# Mutating a helical minibinder against a Nitrospira chemoreceptor zinc-binding domain

The chemical problem at this site was how to grip a mostly helical surface on which glycine, alanine and a few larger hydrophobic residues lay among charged and hydroxyl-bearing side chains. A binder that covers such a surface has to fit it closely while replacing the hydrogen bonds those polar groups would otherwise make with water.

The target was a chemoreceptor zinc-binding domain-containing protein from Nitrospira, possibly just one domain of it: MSNIIEQIDKAIGAHGAWKVKLRQNIDGTLALVPAEVGVDNRCEFGKWLYSLAGTPAASDPYYKEILELHKAFHKVAATVVTKVQSGDKPGAEASIGLKGDYTAASSKLTAKMMEWKRTAPKAA

The starting binder had 68 residues: QTLRERFVSIARRTMRFVREGGSAGIYRLQRDVLALAADFRRLSRRRGSLSDEEQFMLDAAYIFQDLI

Predicted structure:
């Protein structure tokens, strides 16, 4: 069995680090490319998720839902970068704020990942 | 300083940020939250597991990441 719990914990930490990068991008201290941010298969969690294709883990409803939520998370993150590039820093700041769409996507993904962590199979 | 003491301190700082707002020190708080979570993960790898209280603190740190 793959170590789903370890991969989930690592992924949530890495996605928290994305918010730091997005704040840096908004502040002008880090350049980001929307097309690179928006793809879900280049981060370690995405690579791990896609590596499970064709295994029994891929039949888990949690896997399927998390795959879609992870795609949505990367798309919203890319929209933050696009807003910065177009000069809409207030819109980018709003997106990563408490009520913004980045925060909503991140929270949905994190909540589902924590649910999967609690239900993931463990070695007997 | 223990991980539990760091958690309590960071939780208080996070709740203050949510209640009062502002941007002063936000990068430092974000970094501290990420480091706390990483240290709990490191502890889990070293020991093989976390206690229920430690797991709660790790999960709460993940929530703090979204709040700030």
């Amino acid at each position: 069995m793959s170590n789903i719990i370890e991969q989930i914990d690592k992924a949530i930490g890495a996605h928290g680090a994305w918010k730091v990068k997005l704040r840096q991008n908004i502040d002008g201290t880090l350049a980001l490319v929307p097309a690179e941010v928006g793809v879900d298969n280049r981060c370690e969690f995405g690579k791990w998720l896609y590596s499970l294709a064709g295994t029994p883990a891929a039949s888990d409803p949690y896997y399927k839902e998390i795959l879609e939520l992870h795609k949505a998370f990367h798309k919203v993150a890319a929209t933050v970068v696009t807003k910065v590039q177009s000069g809409d820093k207030p819109g980018a700041e709003a997106s990563i704020g408490l009520k913004g769409d980045y925060t909503a996507a991140s929270s949905k993904l994190t909540a589902k990942m924590m649910e999967w962590k609690r239900t993931a199979p463990k070695a007997a | 300083q223990t991980l539990r003491e760091r958690f309590v301190s960071i939780a208080r700082r996070t709740m203050r940020f949510v209640r009062e707002g502002g941007s002063a020190g936000i990068y430092r708080l974000q970094r501290d939250v990420l480091a706390l979570a990483a240290d709990f993960r490191r502890l889990s790898r070293r020991r093989g597991s976390l206690s229920d209280e430690e797991q709660f603190m790790l999960d709460a740190a993940y929530i703090f990441q979204d709040l700030i």

Every structure and outcome here came from computational prediction, and none was measured. Each design was made from the best one so far, called the parent.

## Q30E and I68Y

Together, Q30E in binder helix 2 and I68Y at the C-terminus were predicted to destabilize the complex. In the parent, Q30 lay against target V20 and hydrogen-bonded to target R23, which also bonded to the backbone of I68. The mutant could not be placed reliably, so neither mutation could be singled out, and both were dropped.

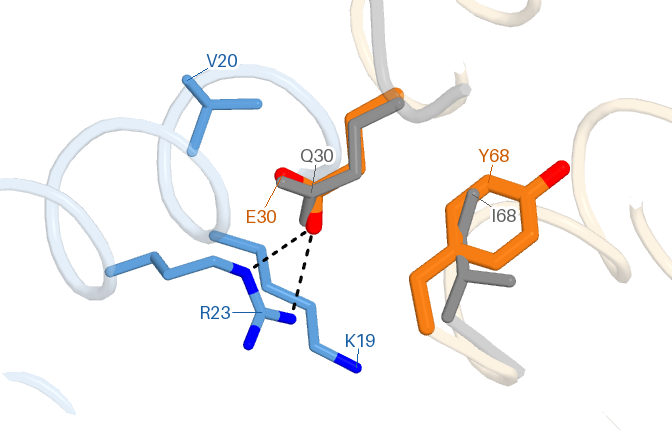
Q30E and I68Y near target K19, V20 and R23, with old side chains gray, new ones orange and target residues blue. Dashes in these pictures mark polar contacts in a single prediction; only those that persist from model to model count as bonds in the text.

## I68S

I68S was predicted to stabilize the complex greatly, and this design became the parent. Serine kept the backbone hydrogen bond to target R23, while binder D66 gained packing against target S107. A small polar residue may suit the chain end better than a hydrophobic one, though the contacts hardly explained so large a gain.

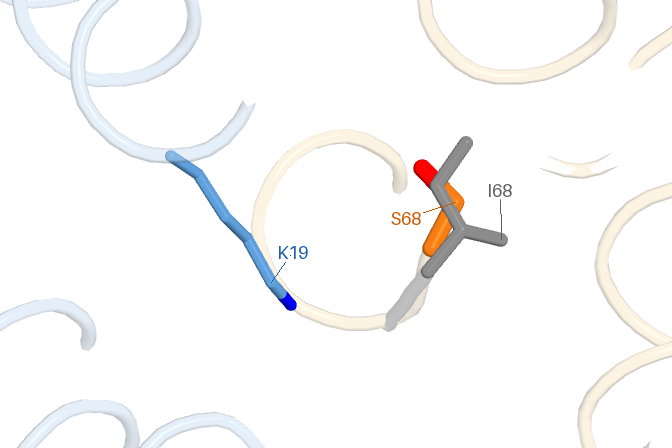
I68S beside target K19.

## Y62E and D66E

A large predicted destabilization followed from Y62E and D66E in helix 3, and the pair was discarded. Y62 had hydrogen-bonded to target D9 and rested against D9, I12 and M114, while D66 had engaged target K19, S106 and S107. No dependable binding arrangement emerged. Replacing an aromatic ring with a negative charge near D9 was a plausible cause, but was not tested alone.

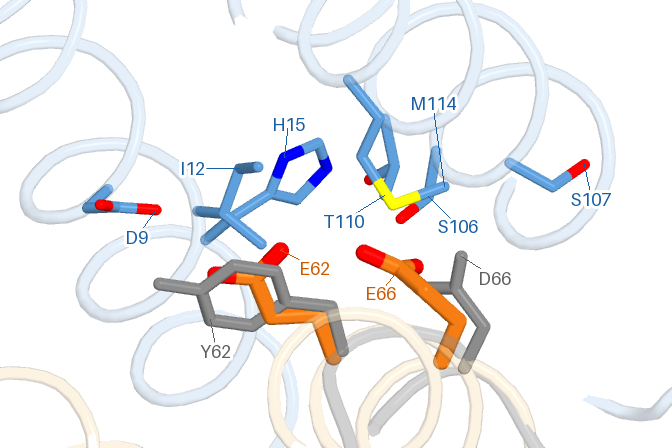
Y62E and D66E laid onto the parent's pose, with target D9, I12, S106, S107 and M114.

## I26E and D66S

Combining I26E in helix 2 with D66S was predicted to destabilize the complex severely, so the parent stayed. I26 had leaned on target R23, and D66 had hydrogen-bonded to target S106. Lost hydrophobic packing or serine's shorter reach might have mattered, but the mutant's position was too uncertain to tell.

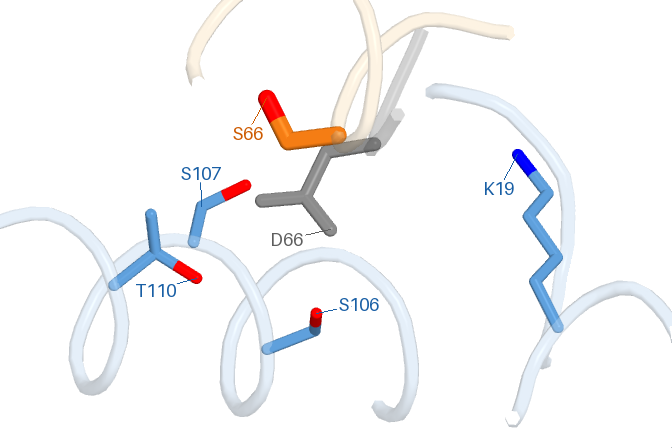
D66S with target K19, S106, S107 and T110.

## D66N

D66N left predicted stability about the same and was not kept. Asparagine preserved the hydrogen bonds to target K19 and S106 and added one to T110, but no longer packed against S107. This suggested that position 66 did not require a negative charge.

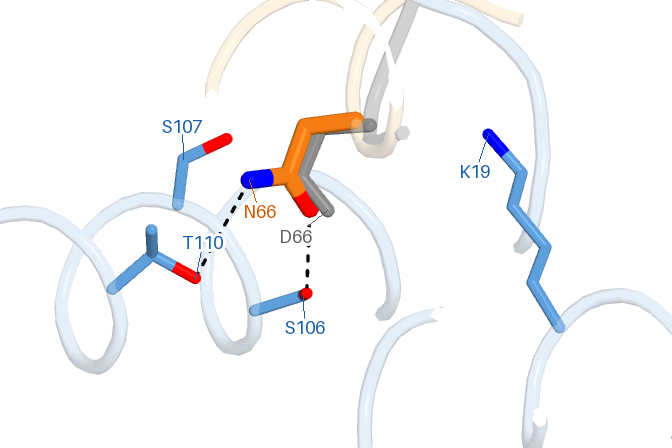
D66N with target K19, S106, S107 and T110.

## I63V

Shortening a helix 3 side chain with I63V made no appreciable difference to predicted stability. Isoleucine had touched target M114, whereas valine had no consistent partner, so that contact probably contributed little. The parent kept I63.

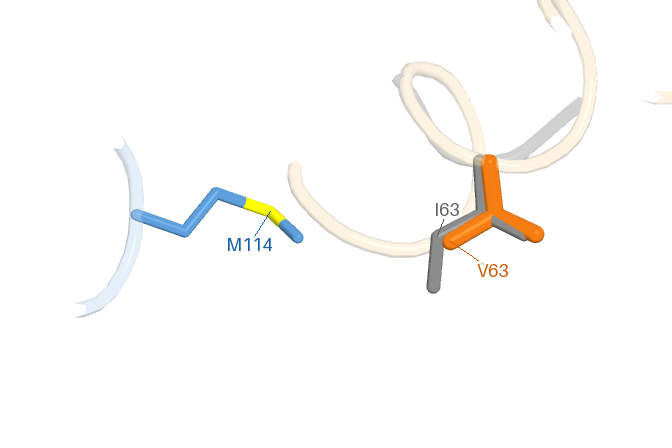
I63V next to target M114.

## R41K

R41K, in helix 2, was predicted to destabilize the complex sharply and was rejected. Arginine had packed against target D9, and with lysine the binder had no well-defined placement. Since both residues are positive, arginine's reach or flat guanidinium group may have mattered beyond its charge.

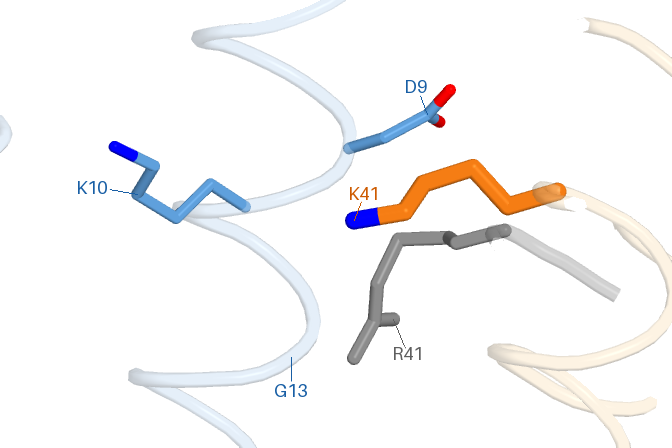
R41K near target D9, K10 and G13.

## S23R

The loop mutation S23R was predicted to stabilize the complex and was carried forward. Serine had made no lasting contact, but the new binder R23 formed a salt bridge with target D27. That pairing apparently outweighed both the nearby positive charge of target R23 and the loss of binder Q30's packing against that residue.

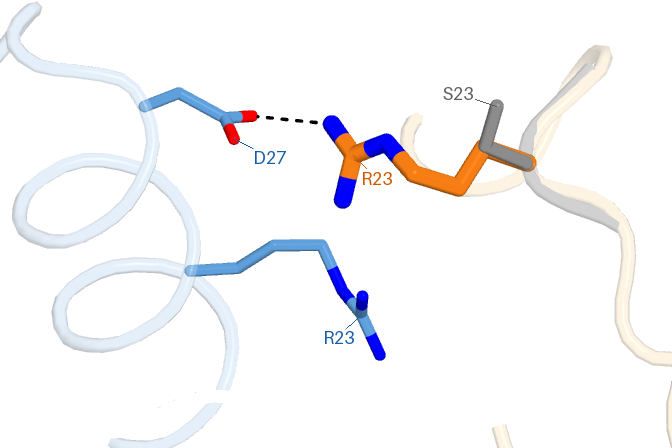
Binder S23R with target R23 and D27.

## A24S and D66N

With A24S and D66N together, predicted stability was essentially unchanged, and neither was adopted. Loop position 24 had no steady target contact before or after. N66 again gained a hydrogen bond to target T110 while losing contact with S107, perhaps an even trade, and binder Q30 resumed packing against target R23.

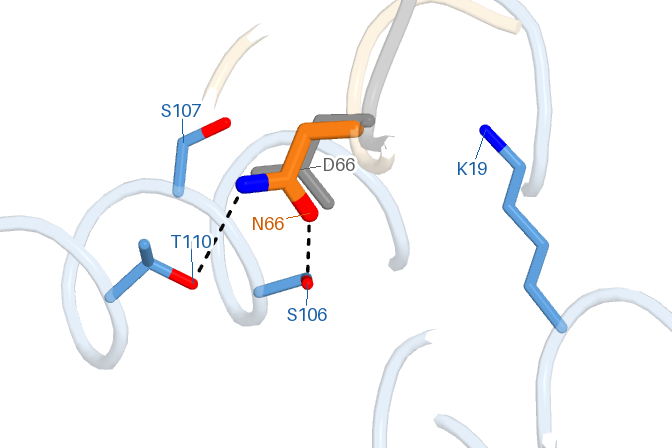
D66N among target K19, S106, S107 and T110.

## L34F

L34F in helix 2 was predicted to destabilize the complex greatly, so leucine stayed. It had sat over target G16 and A17, whose small size lets a partner come close to the backbone. Phenylalanine may have been too bulky or rigid there, although the mutant gave no trustworthy pose in which to check.

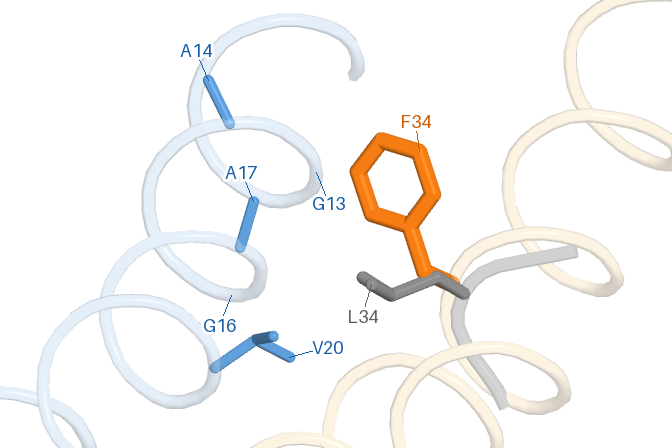
L34F opposite target G13, G16, A17 and V20.

## T14V and D66E

T14V in helix 1 and D66E were jointly predicted to stabilize the complex, making this design the parent. E66 kept the backbone hydrogen bond to target K19 and bonded to S106, S107 and now T110, plausibly because of its extra methylene. Binder Q30 also regained packing against target R23. Position 14 had no regular target contact in either form, but valine might have helped the binder's own fold, so the credit belonged to the pair.

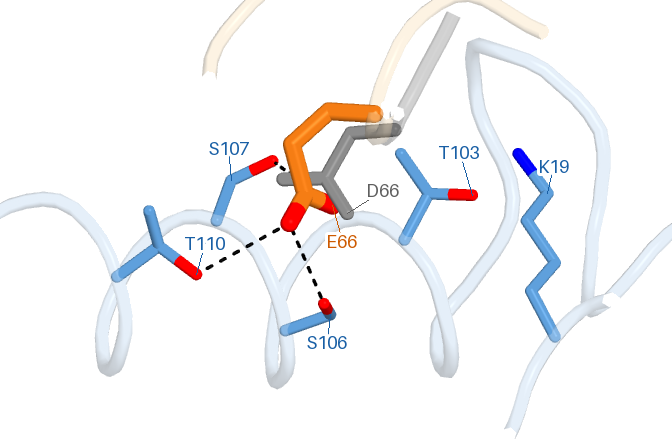
D66E with target K19, T103, S106, S107 and T110.

## Y27K

The prediction for Y27K in helix 2 was a strongly destabilized complex, and the mutation was dropped. Tyrosine had covered target V20, R23 and Q24, hydrogen-bonding to D27 and to the backbone of R23 and Q24. Lysine offered only a salt bridge to target D27, while binder R23 lost its own. One ion pair thus seemed to replace another, with nothing making up for the ring.

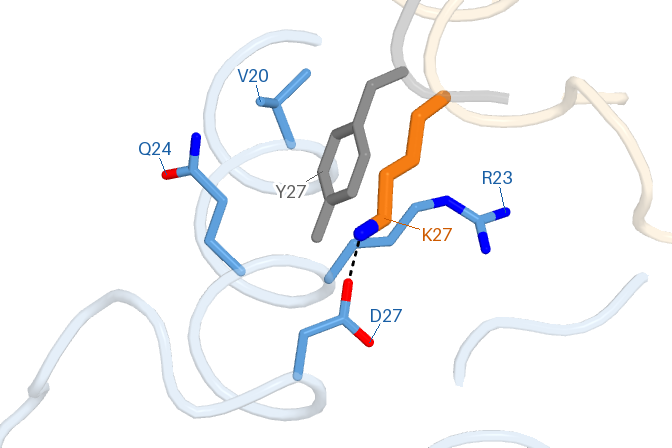
Y27K against target V20, R23, Q24 and D27.

## Y62R

Y62R was predicted to destabilize the complex heavily and was not retained. Tyrosine had hydrogen-bonded to target D9 and packed against D9, I12 and M114, whereas the mutant could not be positioned with confidence. Arginine could in principle pair with D9, so the result pointed to a need for the ring against the hydrophobic residues.

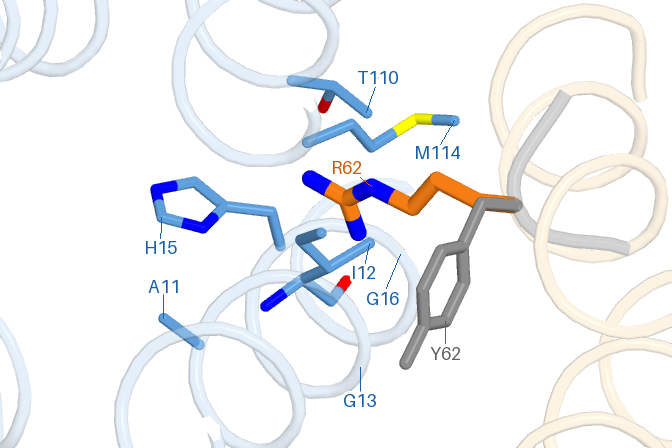
Y62R laid onto the parent's pose, near target I12, H15, T110 and M114.

## R23S

Reverting the binder loop with R23S was predicted to destabilize the complex, so arginine remained. Serine gave up the salt bridge to target D27 and the packing against target R23. Binder Y27 gained packing against D27, apparently too little to compensate.

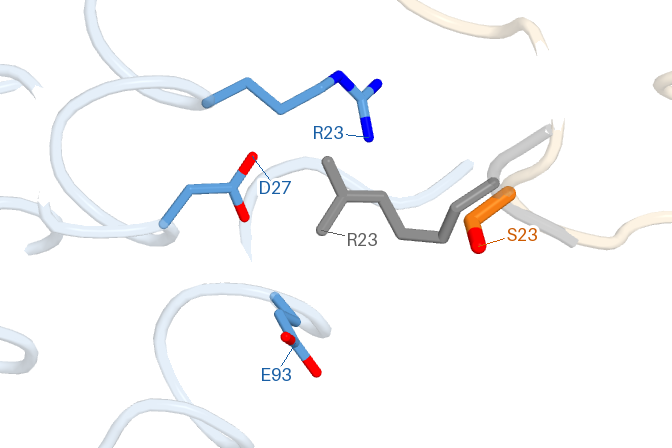
Binder R23S with target R23, D27 and E93.

## S68E

At the C-terminus, S68E brought a large predicted destabilization and was rejected. A salt bridge to target R23 replaced the backbone hydrogen bond to that residue. Meanwhile, binder R23 lost its bridge to target D27, I26 its packing against target R23, and Y27 its bond to the backbone of target Q24. The new ion pair seemed to come at the expense of the surrounding network.

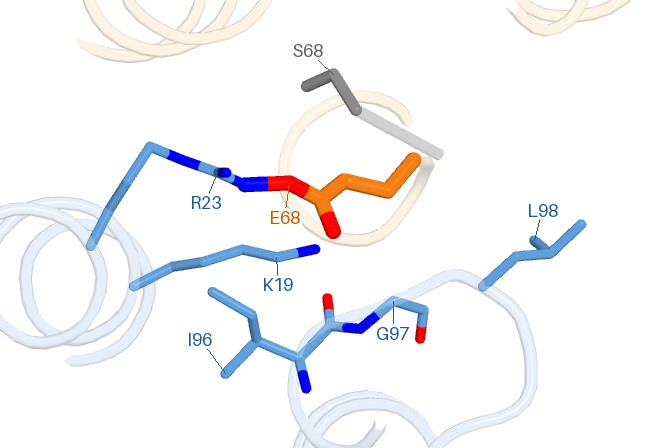
S68E with the old binder laid onto the new pose, near target K19, R23 and L98.

## R41G and E66H

R41G with E66H was predicted to destabilize the complex greatly, leaving the parent in place. Glycine lost the contact with target D9 and may have loosened helix 2. Histidine packed against target T103, S106, S107 and T110, but lacked glutamate's hydrogen bond to T110. Binder Q30 also let go of target R23, and Y62 stopped packing against D9. The cost could not be divided between the mutations.

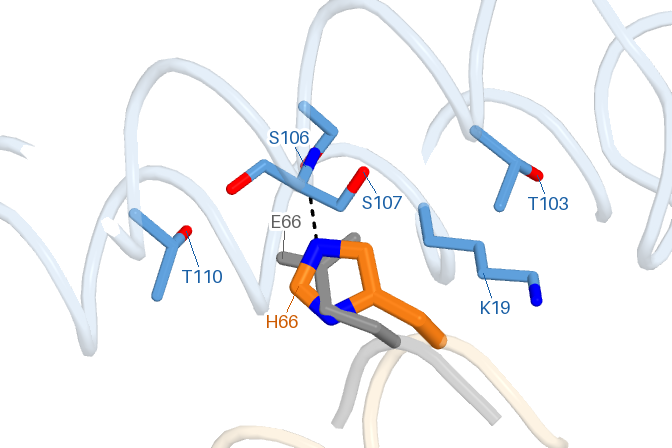
E66H with target K19, T103, S106, S107 and T110.

## R41Q and L67Y

R41Q and the helix 3 mutation L67Y were together predicted to destabilize the complex, and neither was kept. Glutamine still lay against target D9 and added a hydrogen bond to its backbone, while tyrosine settled against target L98, which leucine had only grazed. Losing the positive charge near D9, or binder E66's hydrogen bond to target S107, may have outweighed those gains.

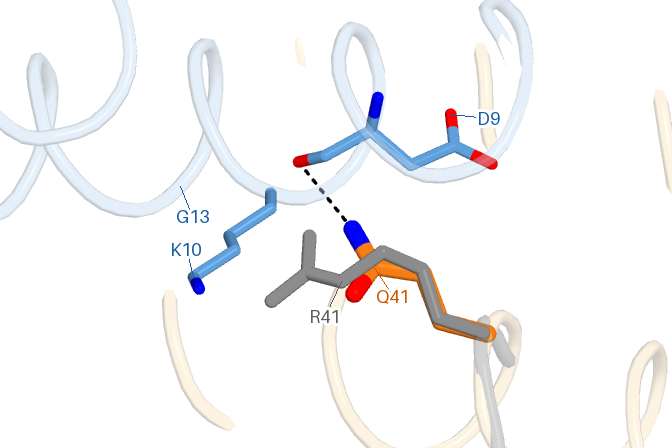
R41Q near target D9, K10 and G13.

## What the predictions favored

The best design carried T14V, S23R, D66E and I68S. It was predicted to form a far more stable complex than the starting binder, with a confidently modelled interface.

Its sequence was: QTLRERFVSIARRVMRFVREGGRAGIYRLQRDVLALAADFRRLSRRRGSLSDEEQFMLDAAYIFQELS

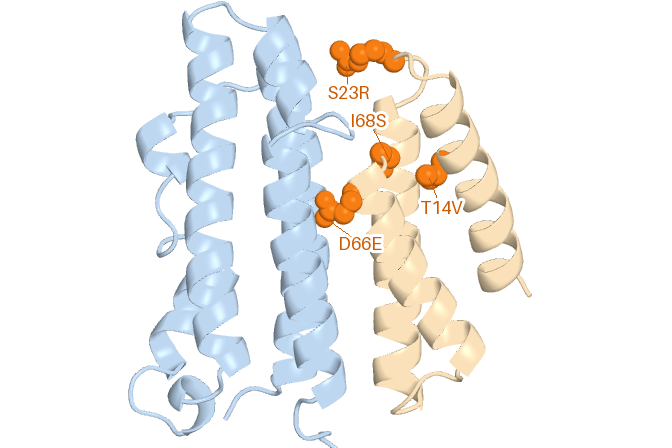
The whole final complex, with the target pale blue, the binder pale orange and side chains that differ from the start as orange spheres.

The predictions favored tyrosines at binder positions 27 and 62, each combining ring packing with a hydrogen bond to a target aspartate. Leucine at 34 suited target G16 and A17, and arginines at 23 and 41 suited target D27 and D9, respectively. Position 66 favored a polar side chain able to reach the target's serine and threonine cluster, with glutamate in the best design, while position 68 favored a small, neutral serine. Binder I26, Q30, D59 and Q65 also lined the interface, but none was mutated alone.

The changes to avoid, by these predictions, were charged replacements for either tyrosine, phenylalanine at 34, lysine at 41 and glutamate at 68. A new salt bridge was favored when it extended the network around target R23 and D27, and disfavored when it displaced the existing bonds there.